Engineer: The target is the S4 RNA-binding domain of tyrosine--tRNA ligase from Streptomyces coelicolor: APVVDLFAEVGLVASKSAARRTVKEGGAYVNNAKVTGEDAVPAKEDLLHGRWLVLRRGKKNLAAVEI

The starting binder is an antibody Fv: VH: EVQLVESGGGLVQPGGSLRLSCAASGFIFIFSTIHWVRQAPGKGLEWLGEILVVFDETDYADSVKGRFTISADTSKNTAYLQMNSLRAEDTAVYYCARRNLAARHKALDYWGQGTLVTVSS VL: DIQMTQSPSSLSASVGDRVTITCRASQDISDELAWYQQKPGKAPKLLIYSGSSLFSGVPSRFSGSGSGTDFTLTISSLQPEDFATYYCQQYYSTPLTFGQGTKVEIK

Co-folded model of the target and the binder:
Amino acid sequence: APVVDLFAEVGLVASKSAARRTVKEGGAYVNNAKVTGEDAVPAKEDLLHGRWLVLRRGKKNLAAVEI
Amino acid sequence: EVQLVESGGGLVQPGGSLRLSCAASGFIFIFSTIHWVRQAPGKGLEWLGEILVVFDETDYADSVKGRFTISADTSKNTAYLQMNSLRAEDTAVYYCARRNLAARHKALDYWGQGTLVTVSS
Amino acid sequence: DIQMTQSPSSLSASVGDRVTITCRASQDISDELAWYQQKPGKAPKLLIYSGSSLFSGVPSRFSGSGSGTDFTLTISSLQPEDFATYYCQQYYSTPLTFGQGTKVEIK
């Protein structure tokens, strides 16, 4: 699934549009790496324990999601 | 079932050091933040600090910054509180508690039973 | 730092009473407020998160309301097991801070 969809699904942002804006502004992170493209999709090798990602919006807002 | 168990409390002289352990089970340890909270006898709750386990990121209350260090060992599912330069006012029951990164809130949903630290001559 | 002020510091009540405890934050904390119950010699237990959401397994006589700076915990009909100390806690920003506690005693 696209990163922007994941951010909206876990509630780090209110909508997919807000997720895209967060990515454009440089405030979205997956496994502590900055997301640079609005169309980014996590690679399988990025999954923690084979099926998890840690999403971060800015410094303080984190969520773990099971793929 | 989610469980946190503190250990390592005891009697220590002022200026001494002590390491507390928080053994975790029943959840995926790296997808948590582990917090240390203390309660002096007859007093309220005081947050001391936290560790975001997956990234080994810590934060501390000003009252203990520089004297206390929080760490975690993911191979043992255990967080630690290293306490140095202990003072009488550090006498308290010490709790660990978790925030679940998979939850939609940041509340401390499970707590250990606490371990007593007494700092006295 | 965000200061949390609870009122009252203590109260006496009878079984069956409606009990209300308030908590005020020194700044807007949105809904990022939790309530805990603590009995003597025991660890705190989470009751309410996000200002008003009931944690799993907590009896429905407990409810929370408020957002911003003013929050309320209500026990609609006090039971014998509810005599305890209650703490609010903001998790909007670090350092995390607790109210000073409200001791609910039997009248």

How does it sit?

Analyst: The structures and binding outcomes here are all predictions, with no affinity measurements behind them. HC and LC denote the binder's heavy and light chains, each numbered sequentially.

The HC loops cover the target's strands. In CDR-H1, I28, I30 and F31 lie against a patch formed by target L48, H49, W52, V54 and A64. In CDR-H2, L52 meets target L62, F55 rests on target N31, N32 and V54, and E57 pairs with target R56. CDR-H3 hydrogen-bonds to the target backbone through R99, L101 and R104, and to target N61 through K106.

Engineer: What happens with HC F31V and HC R104F?

Analyst: Predicted binding is essentially unchanged. The smaller valine keeps target W52 and A64 but loses L48 and V54, while phenylalanine gives up the arginine's hydrogen bond to the target V10 backbone. New contacts may compensate: HC V54 reaches target L48, and LC T94 bonds to target K60. The starting design remains the baseline.

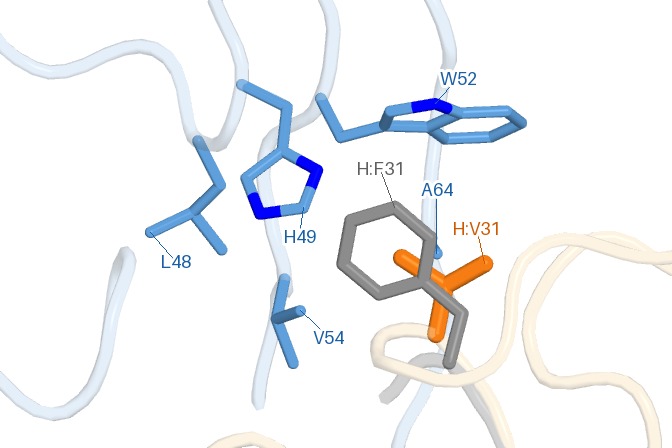
HC F31V is shown with the old side chain in gray, the new one in orange, and target L48, H49, W52, V54 and A64 in blue. Only one of the repeated predictions is pictured each time, with dashes for its possible hydrogen bonds; the description keeps to bonds found in a majority of the models.

Engineer: And HC I30E with HC T33I?

Analyst: This candidate comes out ahead in the prediction and becomes the baseline. Where isoleucine only leaned on target H49, glutamate hydrogen-bonds to it, and HC F31 now touches that histidine too. Position 33 has no steady target contact either way. A polar partner plausibly suits histidine, though the mutations' effects cannot be separated.

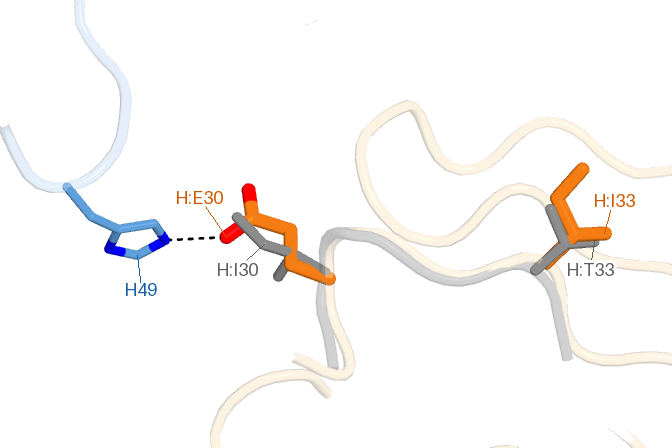
HC I30E and T33I are shown with target H49.

Engineer: What about HC R104K and LC P95V?

Analyst: Predicted binding is stronger, and both mutations are carried forward. Neither new residue steadily contacts the target; the arginine was by now only brushing target V10 and G11. The gains lie elsewhere: HC E50 and D59 form salt bridges with target K60 and K59, respectively, and HC R99 bonds to the K60 backbone. The effect seems indirect, perhaps a better seating against this lysine-bearing loop.

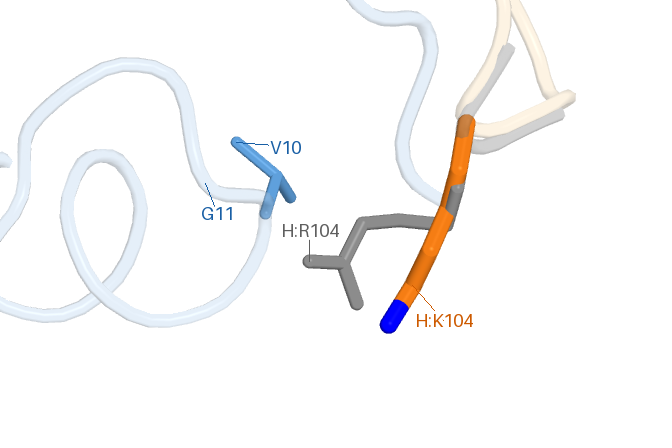
HC R104K is shown with target V10 and G11.

Engineer: How do HC F31Y and HC E57N fare?

Analyst: They underperform badly in silico, and the baseline stays. No reliable pose emerges, so only the old contacts offer clues. Tyrosine adds a hydroxyl where phenylalanine sat in the largely hydrophobic patch around target W52. Neutral asparagine cannot reproduce the glutamate's salt bridge to target R56. Either could be responsible.

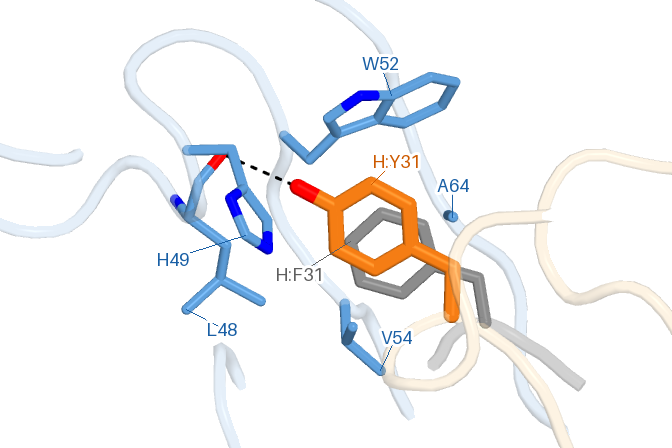
HC F31Y is shown with target L48, H49, W52, V54 and A64.

Engineer: Suppose we take HC F55Y and HC D59S.

Analyst: Predicted binding is much weaker, so neither is kept. Tyrosine preserves the ring's packing, reaches target R56 and hydrogen-bonds to the target N32 backbone. Serine, however, loses the salt bridge to target K59. The bonds from HC E50 and R99 to target K60, and from HC E57 to target N32, also disappear. One local gain apparently cannot repay a disrupted polar network.

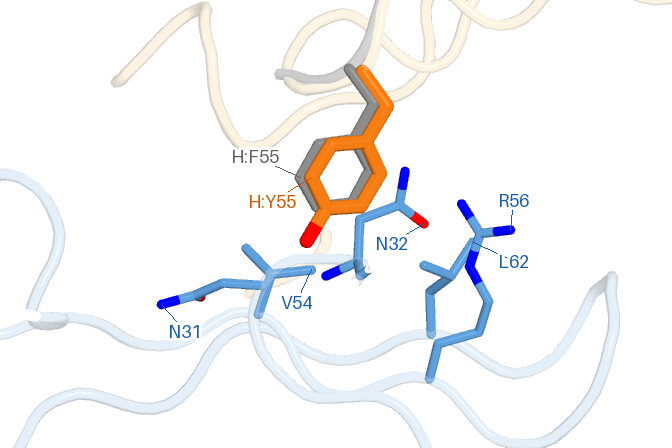
HC F55Y is shown with target N31, N32, V54, R56 and L62.

Engineer: What do HC A102I and LC G51A do?

Analyst: The candidate comes out about level in the prediction, leaving the baseline in place. Alanine only grazed target A64, whereas the larger isoleucine lies against target W52. Meanwhile HC F31 loses target H49, so this may amount to an exchange of contacts. LC position 51 has no stable contact before or after.

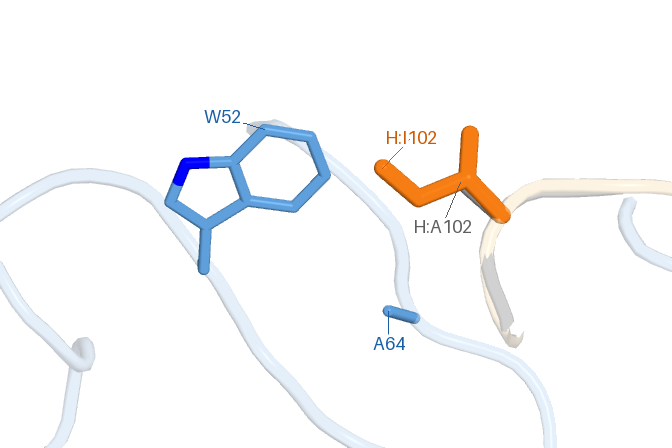
HC A102I is shown with target W52 and A64.

Engineer: And HC V54K together with HC F55S?

Analyst: That pair falls far behind in the prediction and is dropped. The binder cannot be placed with confidence. Serine removes the ring that covered target N31, N32 and V54, and lysine puts a charge where valine skimmed the hydrophobic target L48 and V54. Both are plausible costs.

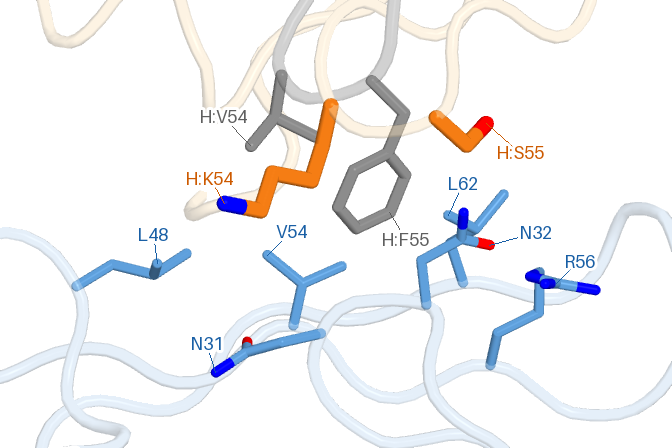
HC F55S and V54K are shown with target N31, N32, L48, V54, R56 and L62.

Engineer: What about HC L101K and HC K106R?

Analyst: Predicted binding is sharply reduced, with no dependable pose, so the baseline holds. HC L101 paired backbone to backbone with target A64, and HC K106 bonded to target N61. Lysine could in principle keep the backbone bond, but its charge may fit poorly there, or the bulkier arginine may upset the N61 contact.

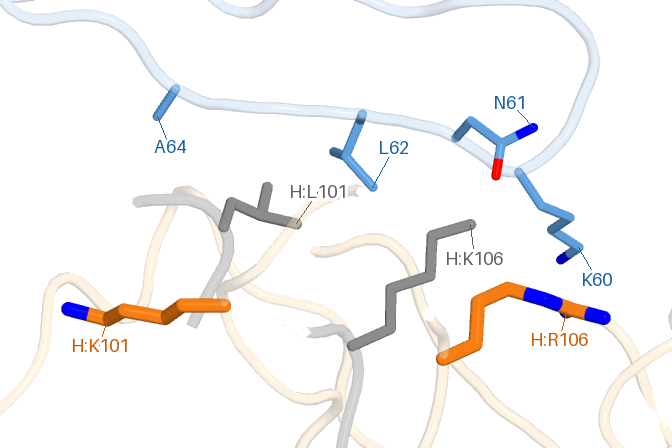
HC K106R and L101K are shown with target K60, N61, L62 and A64.

Engineer: How does HC D59L with LC S93Y compare?

Analyst: It underperforms the baseline by a wide margin in silico and is set aside. Leucine cannot form the salt bridge to target K59. HC E57 also loses its bridge to target R56, and HC R99 its bond to the target K60 backbone, although HC L101 gains packing on target L62. The LC tyrosine, like the serine, hardly touches target K60, so the missing acid is the likelier cause.

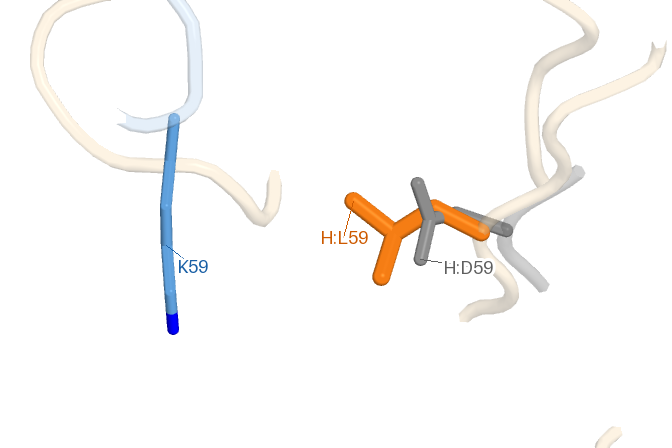
HC D59L is shown with target K59.

Engineer: And HC D59W with HC A102F?

Analyst: Predicted binding is weaker, and the baseline is retained. Tryptophan trades the target K59 salt bridge for packing on K60, which LC T94 now also engages. Phenylalanine spreads over target W52, A64 and V65. Yet HC F31 loses target A64, and the HC E57 bridge and HC R99 bond to target K60 vanish again. Added packing seems only partly to offset these losses.

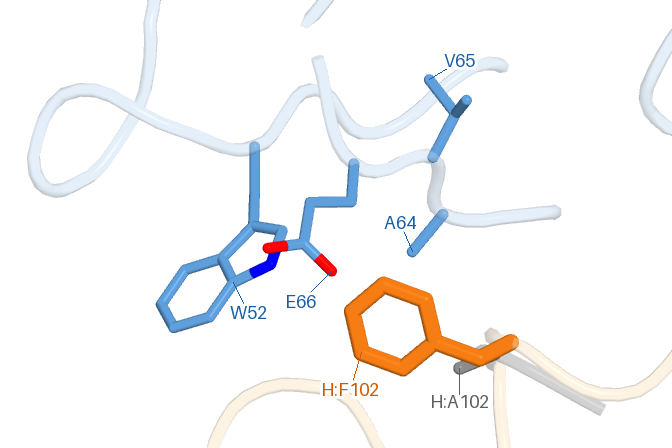
HC A102F is shown with target W52, A64, V65 and E66.

Engineer: What happens with HC A102T and LC S93Y?

Analyst: This candidate outperforms the baseline in silico and replaces it. Threonine reaches target W52, which alanine did not, and HC E30 takes over packing on target H49 from HC F31. The tyrosine still only grazes target K60. Isoleucine also reached W52 without a net gain, so the contacts do not fully explain the result. It does suggest that LC S93Y is tolerable, pointing further to HC D59L in their earlier pairing.

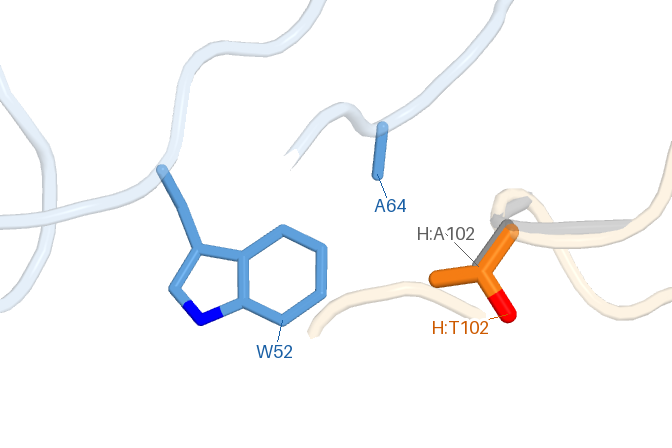
HC A102T is shown with target W52 and A64.

Engineer: From there, what about HC F31R and LC Y93D?

Analyst: Predicted binding is greatly reduced, and neither is adopted. Arginine keeps target W52 and A64 and forms a salt bridge with target E66, but loses L48 and V54 and sits near the like-charged target R51. The LC aspartate finds no steady partner. Despite some new contacts, HC D59 and T102 lose target K59 and W52, respectively, and HC R99 loses target K60. Valine shed the same packing with little net effect, so the charge changes may matter more.

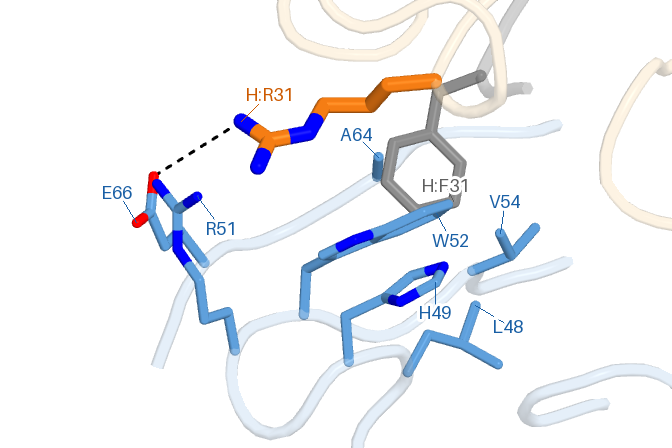
HC F31R is shown with target L48, H49, R51, W52, V54, A64 and E66.

Engineer: And HC E30W with HC R99L?

Analyst: They come out well behind in the prediction, so the baseline stands. Tryptophan lies against target H49 without the glutamate's hydrogen bond. Leucine has no side-chain donors to replace the arginine's bonds to the backbone of target K60 and L62, and the HC D59 salt bridge goes too. Hydrophobic bulk appears a poor substitute for these polar links.

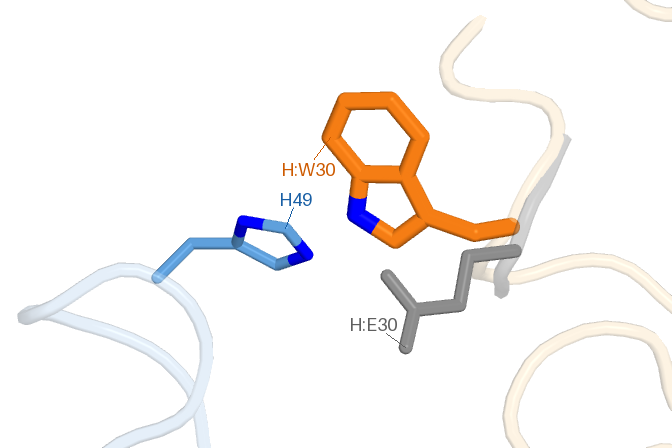
HC E30W is shown with target H49.

Engineer: How about HC F31I and HC R99V?

Analyst: Predicted binding is far weaker, and the baseline is unaltered. Isoleucine retains only target W52 from the phenylalanine's patch, and valine loses the arginine's backbone bonds. HC I28 picks up target H49, but HC D59 and LC T94 release target K59, and HC K106 releases target N61. Since a smaller residue at 31 was tolerated earlier, losing the arginine is the stronger suspect.

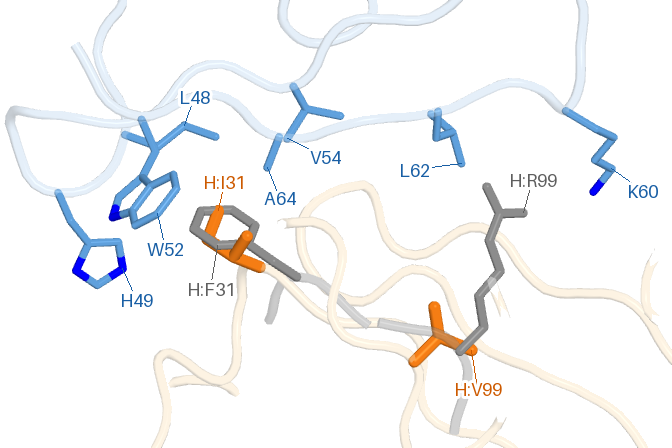
HC F31I and R99V are shown with target L48, H49, W52, V54, K60, L62 and A64.

Engineer: What do HC F55Y and HC R99K give?

Analyst: The candidate underperforms heavily in silico and is not kept. Tyrosine again bonds to the target N32 backbone. Lysine preserves the charge but merely brushes target K60, suggesting that arginine's reach and branched hydrogen-bonding group matter. HC E57 loses its bridge to target R56, and LC T94 loses target K59. Both candidates containing HC F55Y fare poorly, so the tyrosine may share the blame.

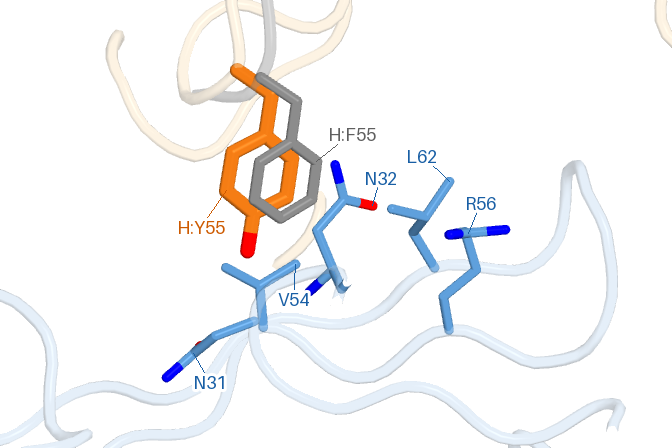
HC F55Y is shown with target N31, N32, V54, R56 and L62.

Engineer: Which design is best overall?

Analyst: The one carrying HC I30E, T33I, A102T and R104K with LC S93Y and P95V. Its predicted binding is much stronger than the starting design's, and its interface is modelled with confidence: VH: EVQLVESGGGLVQPGGSLRLSCAASGFIFEFSIIHWVRQAPGKGLEWLGEILVVFDETDYADSVKGRFTISADTSKNTAYLQMNSLRAEDTAVYYCARRNLTAKHKALDYWGQGTLVTVSS VL: DIQMTQSPSSLSASVGDRVTITCRASQDISDELAWYQQKPGKAPKLLIYSGSSLFSGVPSRFSGSGSGTDFTLTISSLQPEDFATYYCQQYYYTVLTFGQGTKVEIK

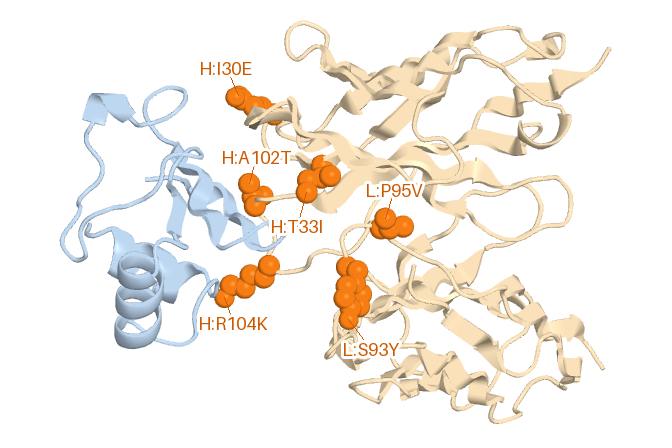
The whole final complex is shown with the target in pale blue, the binder in pale orange and the side chains that differ from the start as orange spheres.

Engineer: So what does this target want from a binder?

Analyst: The predictions favor hydrophobic packing around target W52 alongside a polar network spanning target R56 to L62. HC I28 and F31 supply that packing, joined by a modest side chain such as threonine at HC 102, while HC L52 and F55 cover target L62 and V54. Glutamate at HC 30 suits target H49. The network favors acids at HC 57 and 59 for target R56 and K59, and arginine at HC 99 for the target backbone. HC L101 and K106 are worth preserving for their bonds to target A64 and N61.

Because mutations come in pairs, individual assignments remain inferences. Still, every candidate replacing HC D59 or R99 falls behind in the prediction, even when it gains contacts elsewhere. The predictions also argue against added positive charge at HC 31, 54 or 101, and against trading established salt bridges for bulk.